Minibinder substitutions against a Helobdella robusta homeodomain

The binder covers a mostly helical surface of a homeobox domain-containing protein from Helobdella robusta, where a strip of aromatic and aliphatic side chains is bordered by charged ones. The binder is a helical miniprotein of 90 residues. All structures and effects on binding described here come from calculation, with no experiment behind them.

Target sequence: RKKKTRTVFSRNQVFQLESIFDLKRYLSSSERAGLATTLRLTETQVKIWFQNRRNKWKRQIASELENTN

Starting binder sequence: SPEERRLRRYEMRVRRRFKKAIVRAMREARAAGLSELEALRRGIEAVERLTPKLLREVGNRSAKKRAIVARLGKQFGDYLAEKAEKYANQ

Backbone model:
């Protein structure tokens, strides 16, 4: 059963997640599993991180393009 | 580090270049009465024209600067393509 606990990613974990996101916005299941093992995260934590990061990416670019009036 | 700061400043400049080129192209399309789908396509074309221009400006002097240009071009291009695809699949 899921607990009400925020995941706190270390600086190194965030750095590596961001580096991968710069190369690809979407991971396959095998890529996600491998990255989760490397970073000592669950596959769900990696999945959610990428979902949130994609939403941020889309919001940021949309805002940048609309706010340059 | 000093190199990291230089590359971050360069990244901000490249981001501004892409933003300006895209916004200009889309505004011109909208002002000409074109659809939002066509405006998005014009934005994609602006990314496709600016990317090789920026790569030529960097030349072979910095692999890291070339990587920044390619990465940002792909990020802006992927965003616009996803948005255009939504309109095209109506």
């Amino acid at each position: 059963r899921k607990k009400k606990t925020r995941t706190v990613f270390s600086r190194n974990q965030v750095f590596q997640l961001e580096s991968i996101f710069d190369l690809k916005r979407y991971l396959s299941s095998s890529e996600r599993a491998g990255l989760a093992t490397t970073l000592r995260l669950t596959e769900t934590q990696v999945k959610i991180w990428f979902q949130n990061r994609r939403n941020k990416w889309k919001r940021q670019i949309a805002s940048e393009l609309e706010n340059t009036n | 580090s000093p190199e990291e700061r230089r590359l971050r400043r360069y990244e901000m400049r490249v981001r501004r270049r892409f933003k300006k080129a895209i916004v200009r192209a889309m505004r011109e399309a909208r002002a000409a009465g074109l659809s939002e789908l066509e405006a998005l396509r014009r934005g994609i074309e602006a990314v496709e024209r600016l990317t090789p221009k920026l790569l030529r400006e960097v030349g072979n002097r910095s692999a890291k600067k070339r990587a920044i240009v390619a990465r940002l071009g792909k990020q802006f291009g992927d965003y616009l393509a996803e948005k255009a695809e939504k309109y095209a699949n109506q």

At the start, binder helix 1 rests K19 against target E64 and I22 and V23 against target L65. Its R15 forms a salt bridge with E64, and its R27 hydrogen-bonds to the backbone of target T68. Binder helix 3 runs from target D22 and R25 across W57, K58, I61, A62 and L65. Each round makes substitutions in the working design, the best binder up to that point.

Round 1. K19R+F76A is predicted to destabilize the complex severely. Beforehand, binder K19 in helix 1 lies against target E64, and F76 in helix 3 against target I61. The variant cannot be placed reliably on the target, so its contacts are unknown. Arginine keeps the charge while alanine removes a whole ring, which makes lost hydrophobic contact a plausible cause, though the two effects cannot be separated. Neither substitution is kept.

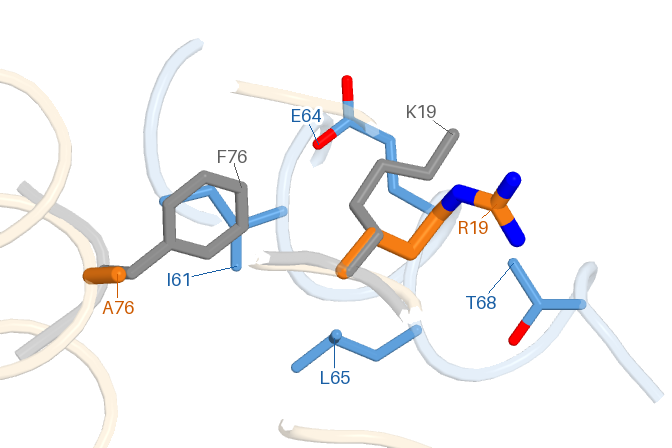
K19R+F76A laid onto the earlier pose near target I61, E64, L65 and T68, with old side chains gray, new ones orange and target residues blue. These views use one predicted model apiece and draw its polar contacts as dashes; a bond that most other predictions lack is treated as absent in the text.

Round 2. For R71H+Y79R, predicted affinity is much lower, and the pair is discarded. Both positions are in binder helix 3, where R71 touches target D22 and Y79 spreads over target W57, K58, I61, A62 and L65. No dependable binding mode emerges. Arginine at 79 would bring a positive charge onto a largely nonpolar patch beside K58, a likely problem, but the histidine may also contribute.

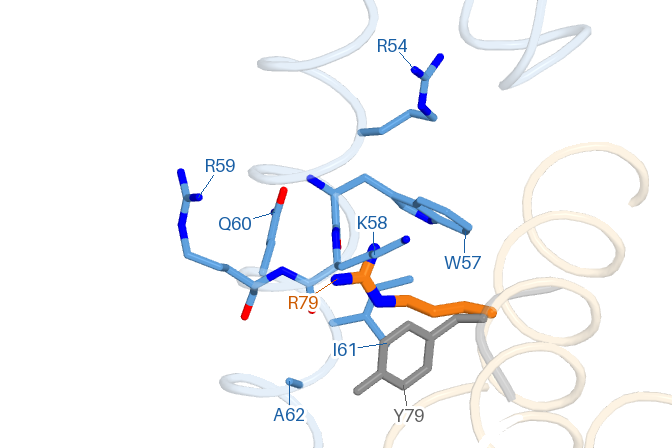
Y79R laid onto the earlier pose, with target W57, K58, I61, A62 and their neighbors.

Round 3. R15F+Q75E gives a large predicted loss. Binder R15 starts out paired with target E64, while Q75 in helix 3 only grazes target D22, R25, W57 and I61. The variant's position on the target is uncertain. Phenylalanine cannot make the salt bridge, and glutamate adds a negative charge near D22 and nonpolar surface, so either could be responsible. The working design is unchanged.

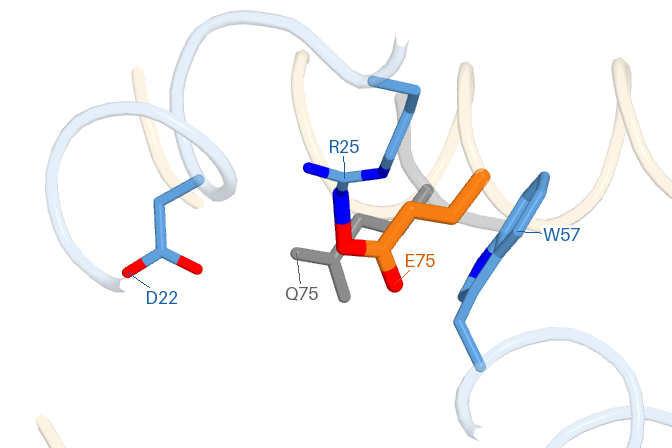
Q75E with target D22, R25 and W57.

Round 4. The predicted effect of R15Q+F76M is strongly negative, and both are dropped. Glutamine lacks the charge that pairs binder R15 with target E64, and methionine replaces the flat ring against target I61 with a flexible chain. Each may weaken a starting contact, but the model offers no trustworthy complex in which to check.

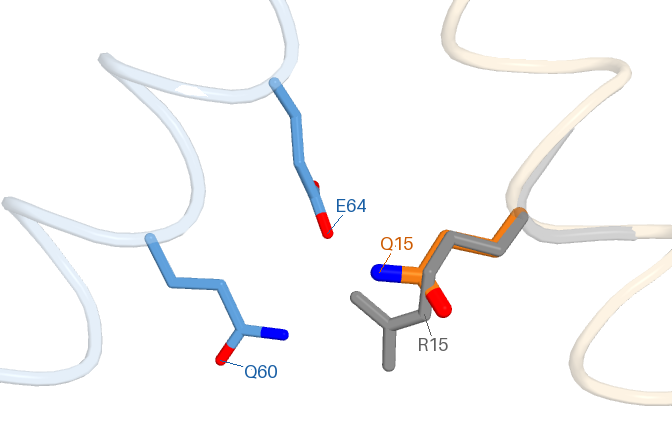
R15Q laid onto the earlier pose, with target Q60 and E64.

Round 5. With K19L+L80K, predicted affinity falls steeply. Binder K19 originally meets target E64, and L80 in helix 3 just brushes target L65. The variant finds no well-defined placement. Lysine at 80 might be unwelcome near L65 or disturb the binder's own core, and leucine might fit poorly at 19, but the pair cannot distinguish these possibilities. The starting sequence remains the working design.

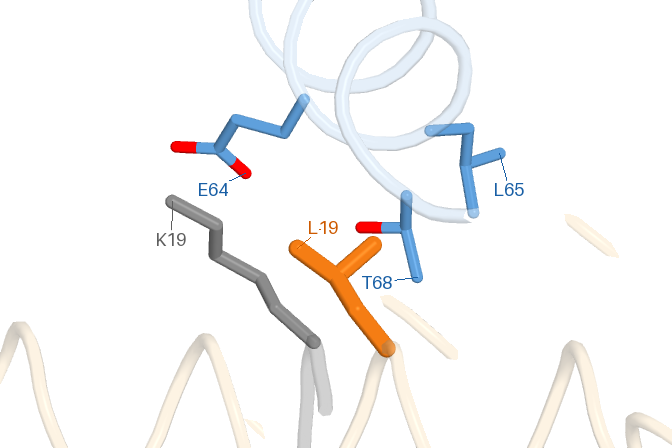
K19L with target E64, L65 and T68.

Round 6. A70K+F76Y is predicted to stabilize the complex. Binder position 70, in helix 3, makes no lasting target contact as either residue. Y76 keeps the ring against target I61 and adds a hydrogen bond to target E64. Tyrosine suits such a boundary between nonpolar and acidic surface, so it is the likelier source of the gain, although this round does not isolate it. Both substitutions enter the working design.

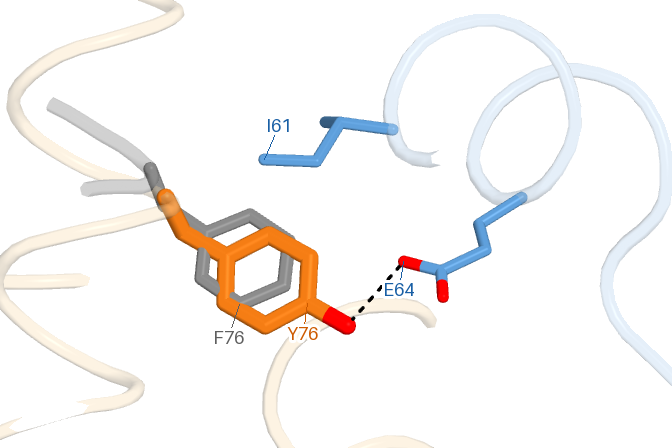
F76Y with target I61 and E64.

Round 7. Q75A brings a large predicted gain and is carried forward. In the working design, binder Q75 has a backbone hydrogen bond with target W57, and A75 retains it. The new contact appears next door, where binder K74 now settles against target L23. The glutamine side chain is evidently dispensable, and removing its bulk may let helix 3 sit more snugly.

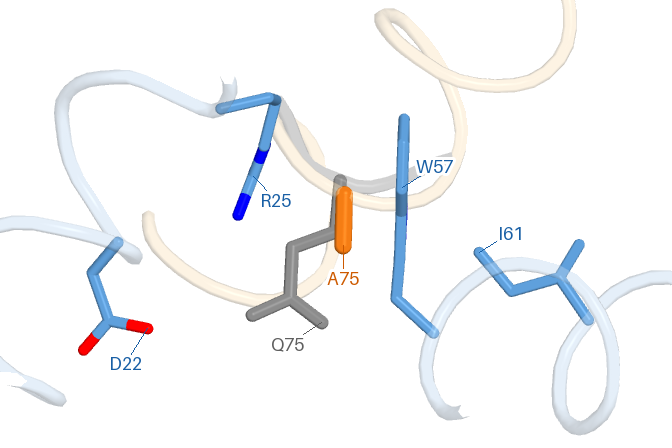
Q75A with target D22, R25, W57 and I61.

Round 8. For K19V, predicted affinity is higher. Binder K19 touches only target E64, whereas V19 also reaches target L65 and T68. A compact, branched side chain appears to fit this stretch of target helix well enough to make the charge unnecessary. Leucine here accompanied a large predicted loss in round 5, but L80K came with it, so that result need not count against nonpolar residues at 19. V19 joins the working design.

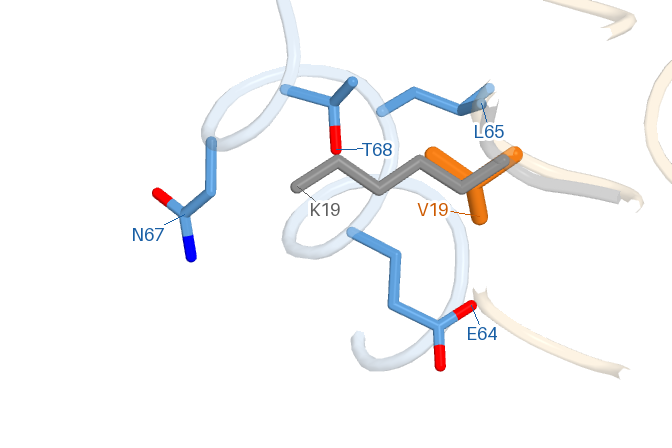
K19V with target E64, L65, N67 and T68.

Round 9. The predicted effect of R15K+Y76F is negative, so R15 and Y76 stay. Binder K15 preserves the salt bridge with target E64 and also lies against that residue. F76 still covers target I61 and picks up L65, but loses the hydrogen bond to E64. Together with round 6, this suggests that the tyrosine hydroxyl matters, although the switch to lysine may share the cost.

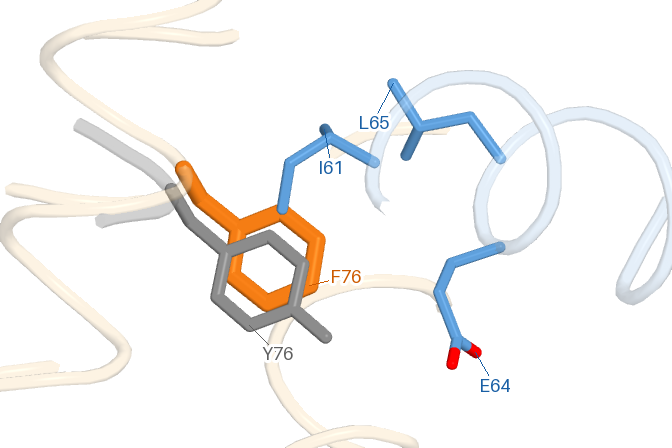
Y76F with target I61, E64 and L65.

Round 10. A31R leaves predicted affinity essentially unchanged. Neither side chain at this position in binder helix 1 engages the target consistently, so the added positive charge presumably has no partner there. The working design keeps A31.

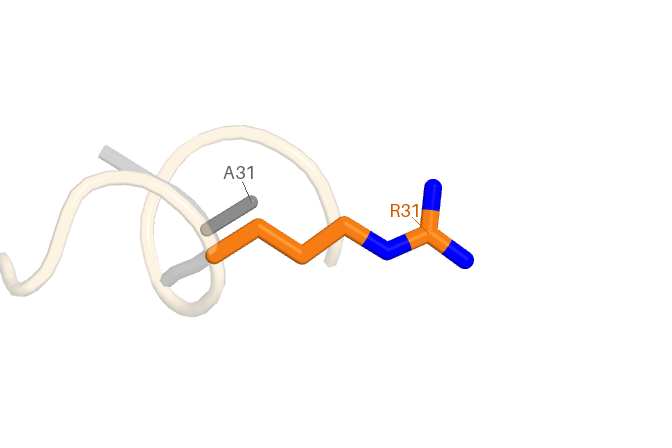
A31R, with no target residue near enough to be drawn.

Round 11. The predicted effect of E45A is about neutral, and it is not adopted. The position belongs to binder helix 2 and stays clear of the target before and after. Removing an acidic group away from the interface seems to matter little.

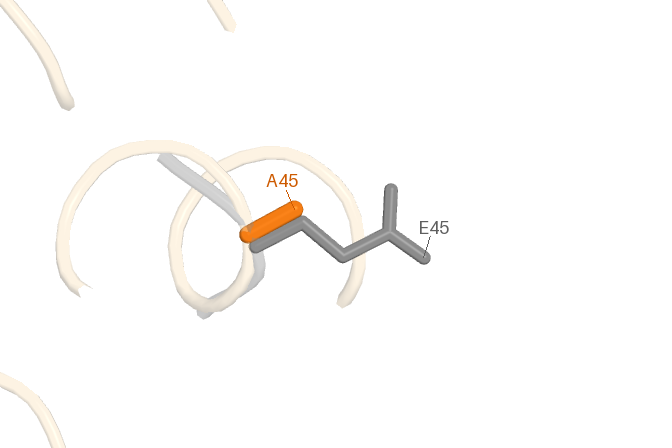
E45A, with no target residue in drawing range.

Round 12. Y79D is predicted to destabilize the complex sharply and is discarded. The broad contact of binder Y79 with target W57, K58, I61, A62 and L65 gives way to a complex that cannot be modelled reliably. Aspartate is too short to cover this patch, and its charge would be costly to bury. This single substitution shows that the predictions depend heavily on position 79, and it fits the suspicion about arginine in round 2.

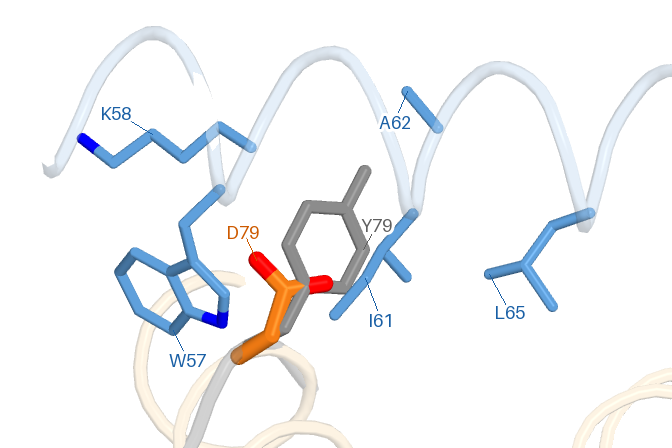
Y79D laid onto the earlier pose, with target W57, K58, I61, A62 and L65.

Round 13. K74Q produces a predicted loss. Binder K74 leans on target L23, while Q74 gives up that contact and only skims target D22 and R25. Lysine's long hydrocarbon stem probably supplies nonpolar contact that the shorter glutamine cannot, even though glutamine avoids a positive charge near R25. K74 is retained.

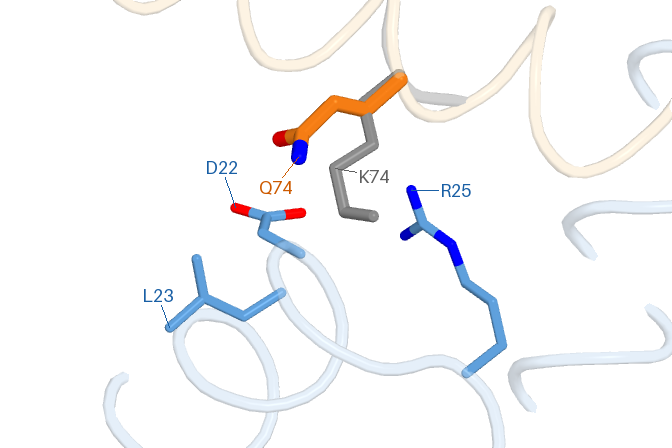
K74Q with target D22, L23 and R25.

Round 14. With R71H alone, predicted affinity is lower, and R71 stays. Binder H71 still rests against target D22 and even adds a hydrogen bond to it, so the contacts do not explain the result. One possibility is that a mostly neutral histidine loses the attraction of arginine for the acidic D22. The predicted loss is milder than in round 2, which points further toward Y79R there, although the working design has since changed.

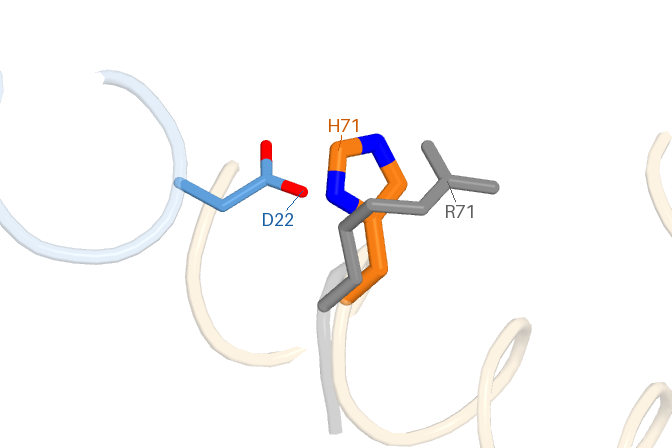
R71H with target D22.

Round 15. A32E+A81K has no appreciable predicted effect. Binder positions 32 in helix 1 and 81 in helix 3 have no persistent target contact in either form. The new charges probably face solvent, and the pair is not carried forward.

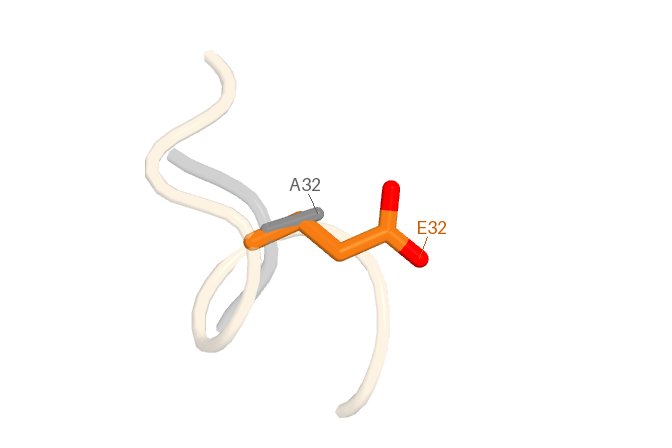
A32E, with no target residue close enough to appear.

Round 16. D78E+L80A is predicted to destabilize the complex. Like D78, binder E78 in helix 3 forms a salt bridge with target R25 and lies against target W57. A80 loses the faint contact of L80 with target L65. These small differences do not clearly account for the result: the longer acid may fit less well, or the leucine may support the binder's fold. Neither substitution is kept.

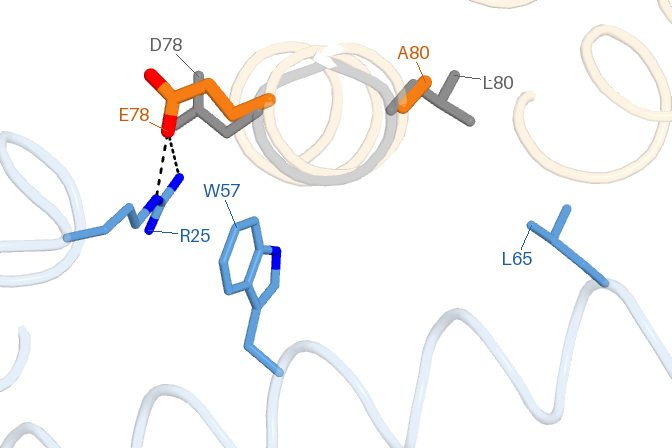
D78E+L80A with target R25, W57 and L65.

Round 17. For D78S, the predicted effect is negative. Binder S78 still touches target W57, but the salt bridge with target R25 disappears, as does the contact between binder K74 and target L23. The aspartate may therefore both pair with R25 and help position this part of helix 3. The working design keeps D78.

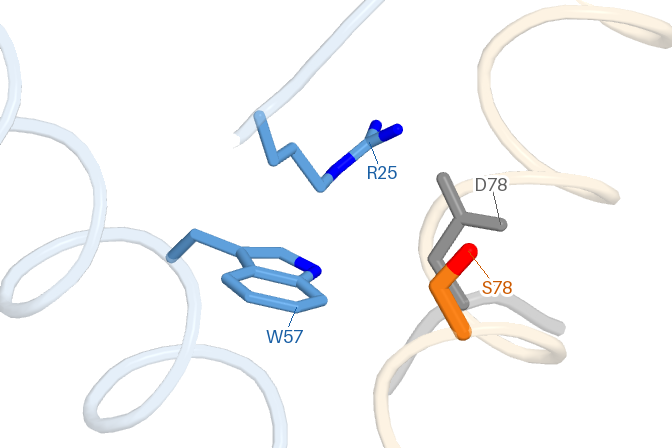
D78S with target R25 and W57.

Round 18. R71K leaves predicted affinity about level and is not adopted. Binder K71 lies against target D22 just as R71 does. Set beside the histidine result, this suggests that a long, positively charged side chain is what suits the position, with no special need for arginine.

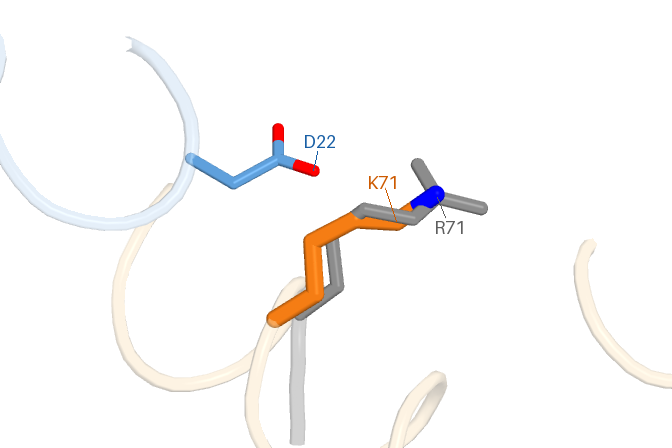
R71K with target D22.

The best design overall is the one reached in round 8, carrying K19V+A70K+Q75A+F76Y. Its interface is modelled with confidence, and its predicted affinity is much higher than that of the starting binder.

Final binder sequence: SPEERRLRRYEMRVRRRFVKAIVRAMREARAAGLSELEALRRGIEAVERLTPKLLREVGNRSAKKRAIVKRLGKAYGDYLAEKAEKYANQ

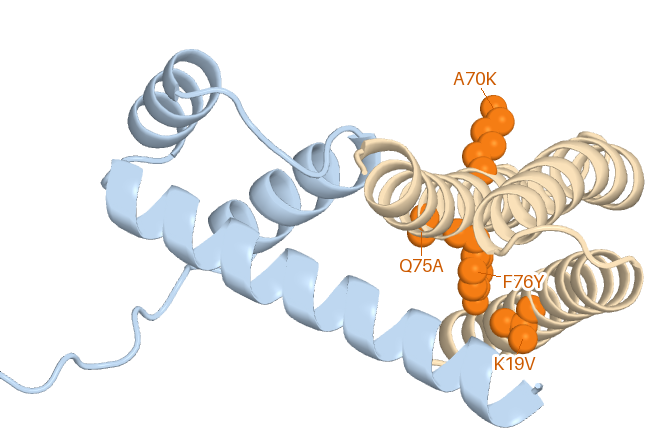
The whole final complex, with the target pale blue, the binder pale orange and side chains that differ from the start shown as orange spheres.

The predictions favor a binder that covers the target's nonpolar strip with aromatic rings. Binder Y79 spans target W57, K58, I61, A62 and L65, and Y76 suits the edge where I61 meets E64. Small side chains are preferred nearby: alanine at binder 75, by target W57, and valine at 19, which joins binder I22 and V23 along target L65.

Around the rim, the predictions favor aspartate at binder 78 for target R25, lysine at 74 for target L23, and arginine or lysine at 71 for target D22. Binder R15 pairs with target E64, though it is never varied alone, and the untested E82 meets target Y26 and K58. The substitutions to avoid are those that put a charge at binder 79, remove the acid at 78, or shorten and neutralize 71 or 74. Replacing the ring at 76 or the leucine at 80 also looks risky, on the evidence of paired substitutions only. The changes tried at binder 31, 32, 45 and 81, away from the interface, offer no predicted benefit.